# Editing a minibinder against PilM

The target is PilM from Burkholderiaceae, possibly a single domain of it.

Target sequence: MRYMALLVLALLTSTLAYQKATLQAIQPSAQTVSVNAAAAQFLSYRSAVMAYMTANPTFTGTIQPNQLSAYSPQYSSAFVSTYAAGNAVTVSGTGRLITAYAALPTGALQAVLLQSGNDASIGLSSGTTWTTDANGVNTTPEPLNVAVTAGDVVSVVKTGN

Starting minibinder: SKIRKIEKLLKKYEKVYKKQEKMNKKLVKKVIKILAKAAKGGDDKKAMKEIIKAFKKNLKYQKKSVKKMKKIVKKMKKLQ

The predicted pose of the binder on its target:
Amino acid sequence: MRYMALLVLALLTSTLAYQKATLQAIQPSAQTVSVNAAAAQFLSYRSAVMAYMTANPTFTGTIQPNQLSAYSPQYSSAFVSTYAAGNAVTVSGTGRLITAYAALPTGALQAVLLQSGNDASIGLSSGTTWTTDANGVNTTPEPLNVAVTAGDVVSVVKTGN
Amino acid sequence: SKIRKIEKLLKKYEKVYKKQEKMNKKLVKKVIKILAKAAKGGDDKKAMKEIIKAFKKNLKYQKKSVKKMKKIVKKMKKLQ
Repeated sequence: MRYMALLVLALLTSTLAYQKATLQAIQPSAQTVSVNAAAAQFLSYRSAVMAYMTANPTFTGTIQPNQLSAYSPQYSSAFVSTYAAGNAVTVSGTGRLITAYAALPTGALQAVLLQSGNDASIGLSSGTTWTTDANGVNTTPEPLNVAVTAGDVVSVVKTGN
Repeated sequence: SKIRKIEKLLKKYEKVYKKQEKMNKKLVKKVIKILAKAAKGGDDKKAMKEIIKAFKKNLKYQKKSVKKMKKIVKKMKKLQ
């Protein structure tokens, strides 16, 4: 009895540890795919906003989802609703200050930076300010032209002078 | 849309993972009950047979869980 119980408990412990290790080897791959997909969709959304502004350089306000679909065939309104994505375009000197934002999953900022080539226009909102985490880029918070939920990924692009 | 499909697949992945954890807890409880019954003057050989059967059932279930999780990850990668 005593040696049987010890053997069974050792086997149980080893079996559960093996199962946990097996499941944990799969889990990061699923999260990475989800995060990378969200990052790619944000960059597609940003590209649609930028394309709209190239065609409509004097626009101000918020570009609606149906206006964006004409400028990026891969853009989907499902991204907007899933990640609460939005934009704001305001006058900035002779040009525009163009902000795009989305509530992406944890870890997505790094994926956005990797996929964009460490673009200095990309960072995180603090609510009314934003910062970028790219090396050699200003880490001082800068004002946003729109209030954006703290923790959202943002892209801030200034055109003109 | 691709984003909604990926999010649904991630939720499905998490459900499979959580269900496997529940099945592992059930295995622990069943093994403890079998050992306690054997300690009360039960048949040790019968107890070991029941424990081996419980382990085999759990491992068979885990094999299905791993297969499901790998299939879900493949679908997510294709949508990426």

All structures and binding effects described here are predicted by computation, not measured in a laboratory.

## Val28→Ile and Gln80→Tyr

The starting design, our first parent, cannot be placed reliably on the target, so its contacts are unknown. Does enlarging Val28 in its first helix and Gln80 at its tail help?

Result: The predicted effect is neutral, and placement stays uncertain.

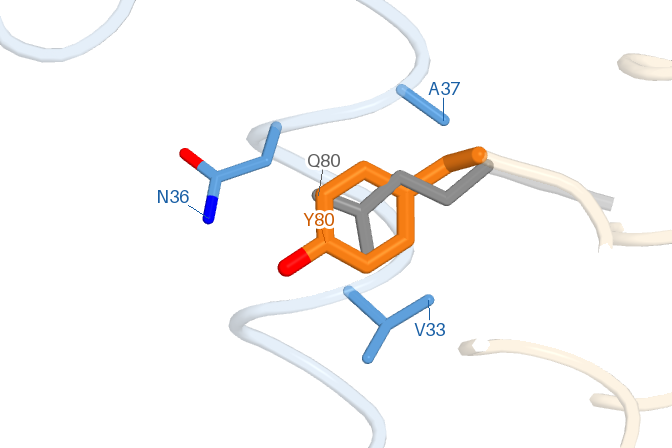
Gln80→Tyr near target Val33, Asn36 and Ala37, with the old side chain gray, the new orange and target residues blue. Throughout, dashed lines are the polar contacts of just the one model drawn; the text follows the consensus of the predictions, so the two can differ.

## Gln62→Asn and Lys77→Leu

What about shortening an amide and removing a charge in the second helix?

Result: No gain is expected, although Asn62 meets target Gln19 and Leu77 meets target Val33. The parent stays.

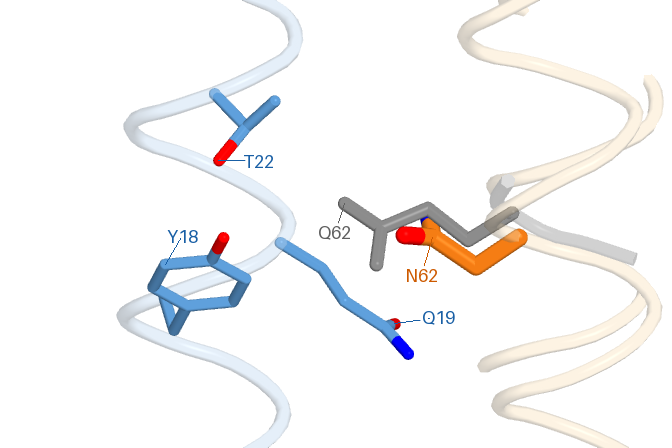
Gln62→Asn near target Tyr18, Gln19 and Thr22.

## Lys12→Gln

Does this first-helix charge matter?

Result: The design ties with the parent in silico. Gln12 makes no consistent target contact, which may explain the tie.

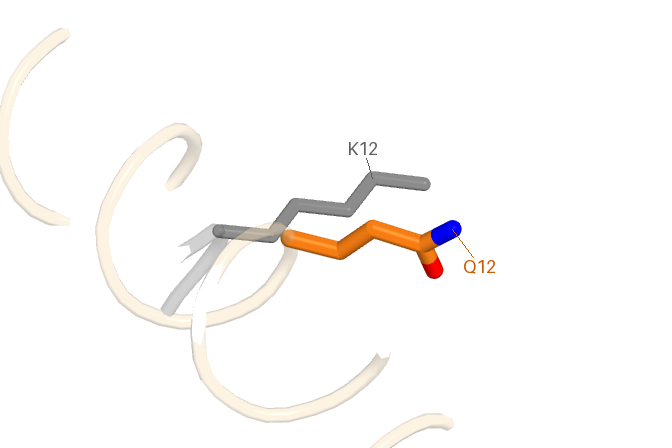
Lys12→Gln, with no target residue close enough to draw.

## Arg4→Leu, Tyr17→Phe and Val31→Met

Would a more hydrophobic first helix do better?

Result: The predicted effect is negative. With neither design reliably placed, contacts cannot say why.

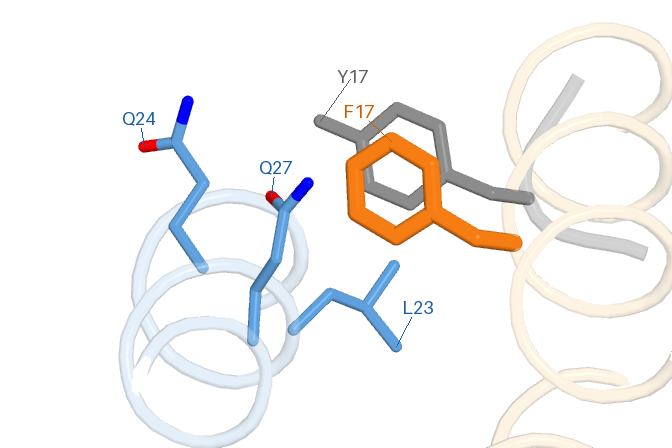
Tyr17→Phe near target Leu23, Gln24 and Gln27.

## Arg4→Gln and Asn24→Tyr

What if that helix trades a charge for an amide, and an amide for a ring?

Result: Predicted binding is about the same, so the parent stays. Gln4 does touch target Ala78, while Tyr24 lies against target Thr15 and Leu16 and hydrogen-bonds to the backbone of target Leu12.

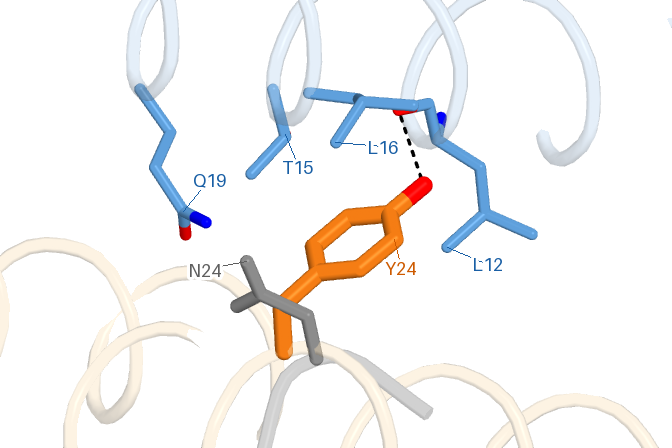
Asn24→Tyr near target Leu12, Thr15, Leu16 and Gln19.

## Ile51→Asp and Gln80→Val

How does an acid in the second helix fare alongside a hydrophobic tail?

Result: The pair is expected neither to help nor to hurt, and placement remains unresolved.

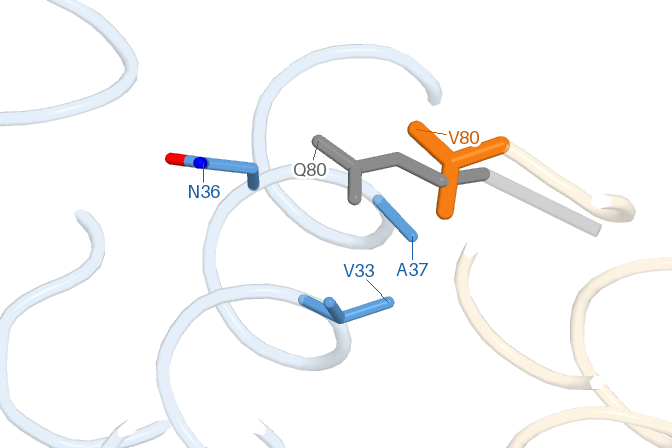
Gln80→Val near target Val33, Asn36 and Ala37.

## Leu10→Ile

Does moving the branch point of this first-helix side chain matter?

Result: The predicted effect is negligible, again without a dependable pose.

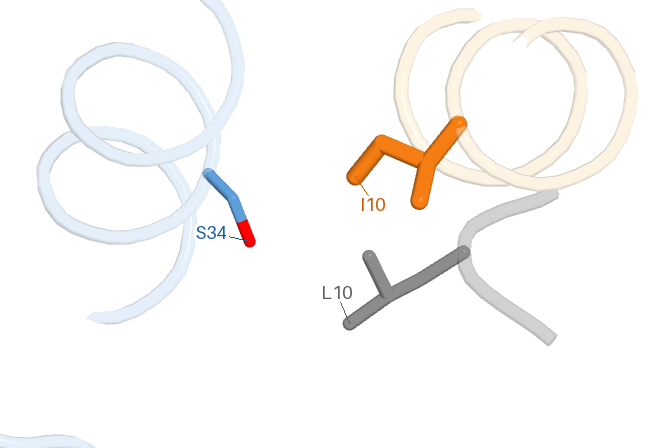
Leu10→Ile near target Ser34.

## Ala38→Arg and Asp44→Glu

What do longer, charged side chains do near the turn between the helices?

Result: The design matches the parent in silico and still has no settled position.

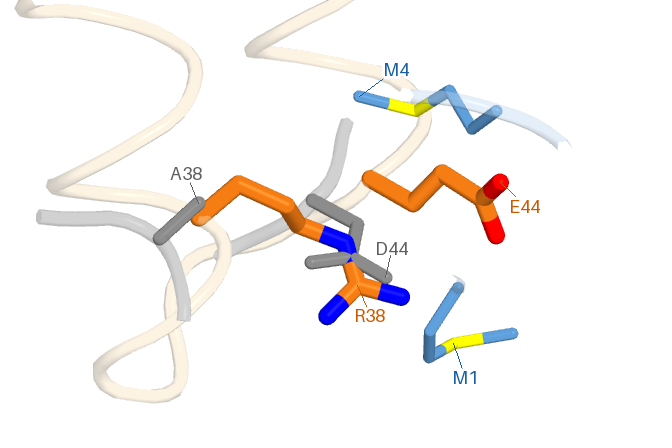
Asp44→Glu and Ala38→Arg near target Met1 and Met4.

## Arg4→Glu and Gln62→Arg

Suppose the first helix has a charge reversed and the second gains one?

Result: Little change is predicted, and no reliable pose emerges.

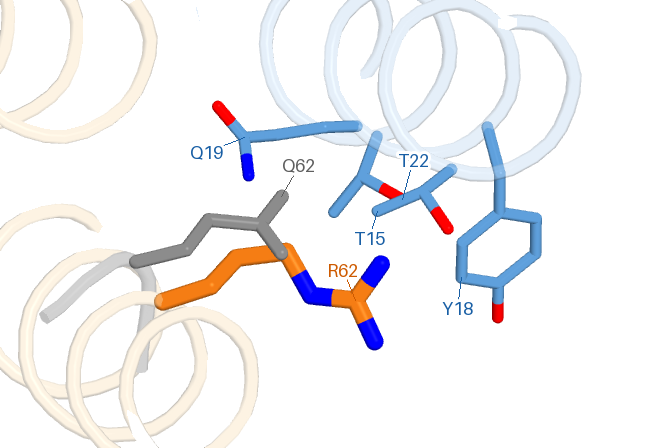
Gln62→Arg near target Thr15, Tyr18, Gln19 and Thr22.

## Ile3→Phe

Ile3, with no known contacts, sits at the start of the first helix. What does an aromatic ring do here?

Result: The predicted effect is strongly positive, and this design becomes the parent. Phe3 nestles among target Ala37, Gln41, Ala78, Phe79 and Tyr83. The ring probably fills this largely hydrophobic pocket better than isoleucine, anchoring the binder.

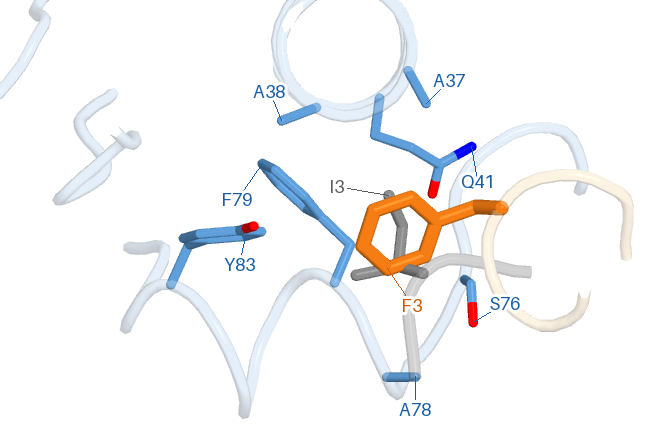
Ile3→Phe near target Ala37, Gln41, Ala78, Phe79 and Tyr83.

## Tyr17→Phe, Leu27→Ser and Phe55→Tyr

Tyr17 rests on target Leu23, Leu27 on target Leu12, and second-helix Phe55 on target Leu11 and Leu12. What happens when hydroxyls are redistributed among them?

Result: The design underperforms in silico. Phe17 and Tyr55 keep their packing, and Tyr55 hydrogen-bonds to the target backbone at Val8 and Leu12. Ser27 loses contact, however, and binder Asn58 loses its hydrogen bond to target Gln19. Added polarity may suit this leucine-rich stretch poorly.

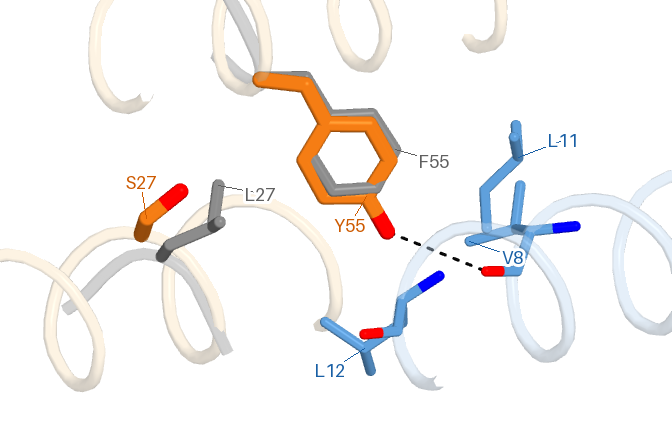
Phe55→Tyr and Leu27→Ser near target Val8, Leu11 and Leu12.

## Glu7→Leu and Asn58→Ser

Glu7 hydrogen-bonds to target Ser34, and second-helix Asn58 to target Gln19. How do a hydrocarbon and a smaller polar group compare?

Result: The edits are expected to help, and both are carried forward. Leu7 trades the hydrogen bond for packing against target Thr82, while Ser58 preserves its bond. A nonpolar neighbor may suit the Phe3 pocket, though neither edit is tested alone.

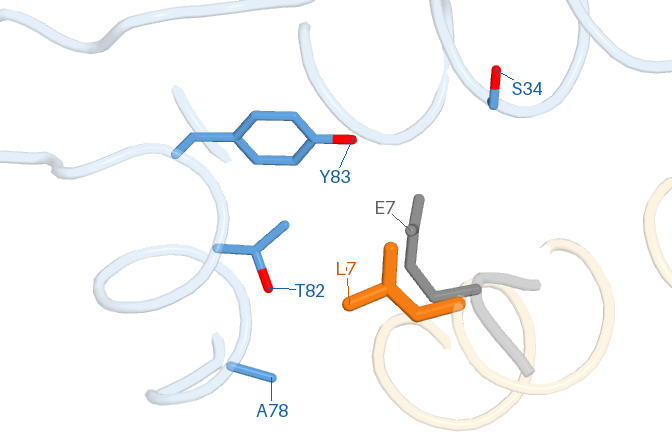
Glu7→Leu near target Ser34, Ala78, Thr82 and Tyr83.

## Arg4→Glu, Asp44→Leu and Ala47→Gly

Arg4 hydrogen-bonds to target Ser77 and touches target Ala78. In the second helix, Asp44 contacts target Met1 and Met4, and Ala47 grazes the latter. How much do they matter?

Result: The predicted effect is neutral, so the parent stays. Glu4 bonds to target Ser76 instead and still touches Ala78, Leu44 keeps only target Met1, and Gly47 loses contact. These peripheral sites seem tolerant.

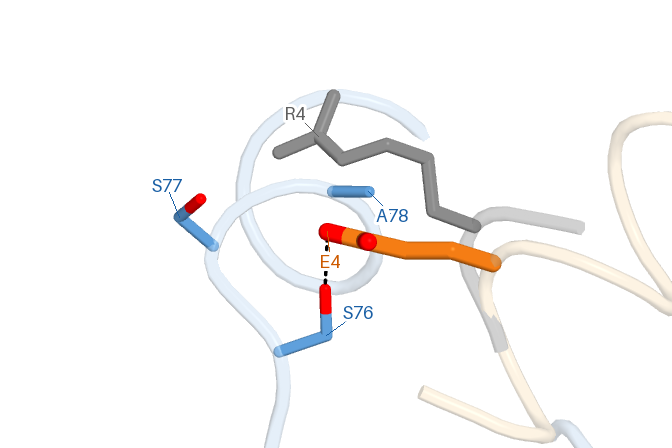
Arg4→Glu near target Ser76, Ser77 and Ala78.

## Tyr13→Phe and Leu35→Met

In the first helix, Tyr13 lies against target Ile26, Gln27 and Ala30, and Leu35 against target Ala5 and Val8. What comes of dropping a hydroxyl and lengthening a chain?

Result: The design outperforms in silico and becomes the parent. Phe13 keeps the same partners, and Met35 also reaches target Met4. Binder Tyr17 gains a hydrogen bond to target Gln27, while Gln62 loses one to target Gln19. A plain ring and a flexible methionine may fit these mostly nonpolar patches better.

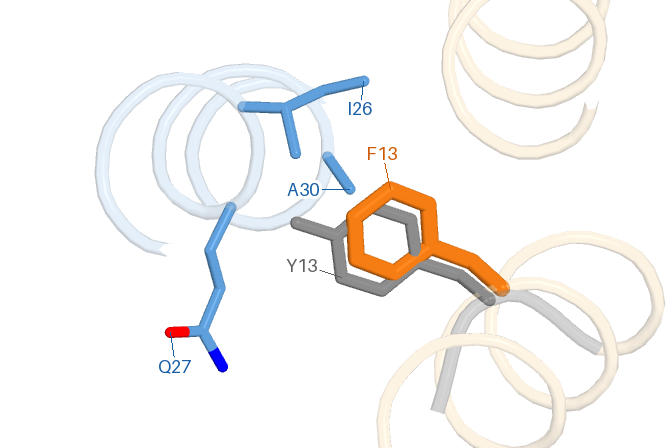
Tyr13→Phe near target Ile26, Gln27 and Ala30.

## Phe3→Trp and Met69→Thr

Phe3 occupies its pocket, and second-helix Met69 touches target Ile26. What follows from enlarging one and shrinking the other?

Result: The predicted effect is strongly negative. The binder shifts, with Trp3 moving to target Asn36, Ala37 and Ala40, and Thr69 to target Thr22. Tryptophan may be too large for the pocket, though Thr69 could contribute.

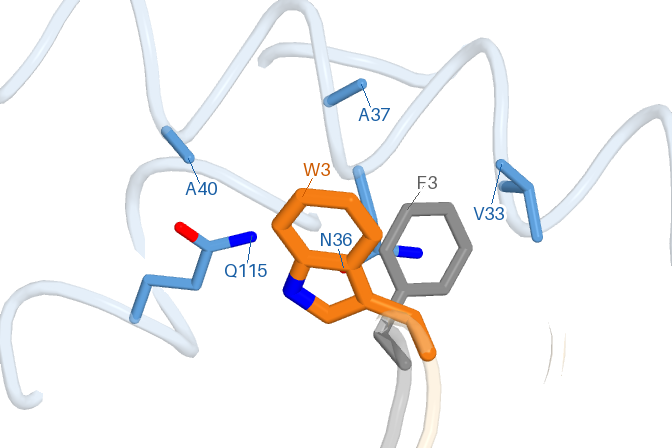
Phe3→Trp near target Asn36, Ala37 and Ala40, with the old binder laid onto the new pose.

## Leu10→Ala, Gln20→Leu and Leu59→Glu

Leu10 brushes target Ala30 and Ser34, Gln20 touches target Leu23, and second-helix Leu59 sits against target Thr15, Tyr18 and Gln19. What if the leucines are redistributed?

Result: The combination is expected to hurt badly. Leu20 keeps its contact and Ala10 only skims target Ser34. Glu59 disengages, and neighboring Ser58 loses its bond to target Gln19. Replacing well-packed Leu59 with a charge is a likely, but unisolated, cause.

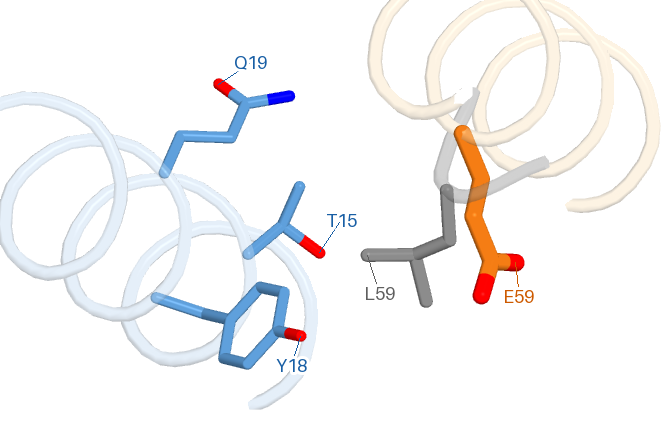
Leu59→Glu near target Thr15, Tyr18 and Gln19.

## Leu7→Ile, Leu10→Lys and Val66→Ile

Leu7 touches target Thr82, Leu10 brushes target Ala30 and Ser34, and second-helix Val66 grazes target Thr22 and Ile26. How do two isoleucines and a lysine fare?

Result: The predicted effect is positive, and all three are kept. Lys10 lies along target Ala30 and Ser34 and hydrogen-bonds to target Gln31. Ile66 settles against target Thr22, while Ile7 only brushes target Tyr83. Lysine's long stem and polar tip may suit this mixed surface, though the credit cannot be divided.

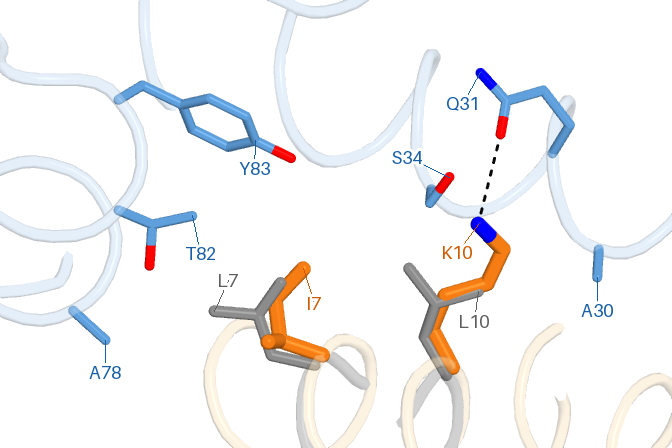
Leu10→Lys and Leu7→Ile near target Ala30, Gln31, Ser34, Thr82 and Tyr83.

## Phe3→Leu, Tyr17→Phe and Asp44→Phe

Phe3 fills its pocket, Tyr17 hydrogen-bonds to target Gln27, and Asp44 bonds to the backbone of target Met1. Can other hydrophobic side chains take their places?

Result: The design underperforms in silico. Leu3 stays in the pocket but loses target Ser76 and Ala78. Phe17 and Phe44 retain their packing but cannot make those hydrogen bonds. Any of these losses could matter.

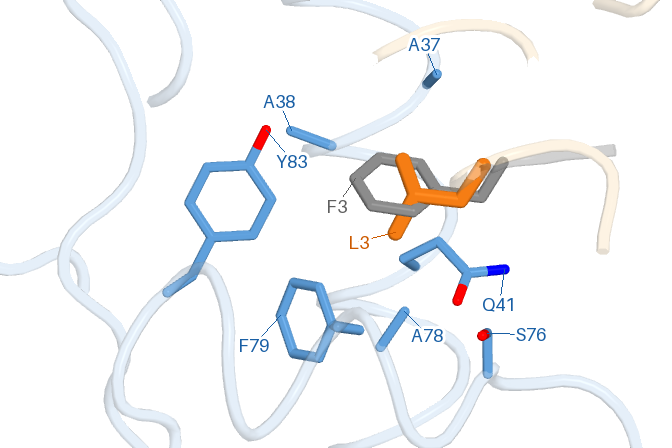
Phe3→Leu near target Ala37, Gln41, Ser76, Ala78, Phe79 and Tyr83.

## What the predictions favor

The best design comes from the Leu7→Ile, Leu10→Lys and Val66→Ile step, and also carries Phe3, Phe13, Met35 and Ser58. It far outperforms the start in silico, with a confidently modelled interface.

Final minibinder: SKFRKIIKLKKKFEKVYKKQEKMNKKLVKKVIKIMAKAAKGGDDKKAMKEIIKAFKKSLKYQKKSIKKMKKIVKKMKKLQ

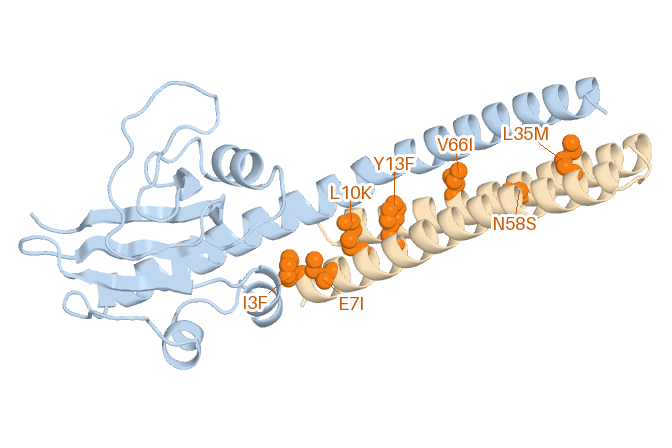
The final complex, with the target pale blue, the binder pale orange and side chains that differ from the start as orange spheres.

Above all, the predictions favor phenylalanine at binder position 3, in the pocket lined by target Ala37, Gln41, Ala78, Phe79 and Tyr83. It is the only gain traced to a single edit.

Along the target's N-terminal helical stretch, they favor hydrophobic side chains: binder Met35 and Met48 at target Met4 and Val8, Phe55 at Leu11 and Leu12, Leu59 at Thr15 and Tyr18, and Phe13 and Met69 at Ile26. Polar target residues pair with hydrogen-bonding partners: binder Lys10 with Gln31, Tyr17 with Gln27, and Asn24, Ser58 and Gln62 with Gln19.

Though the evidence comes from combined edits, the predictions argue against tryptophan or leucine at binder position 3, a charge at 59, added polarity at 27 and 55, and removing the hydroxyl of Tyr17.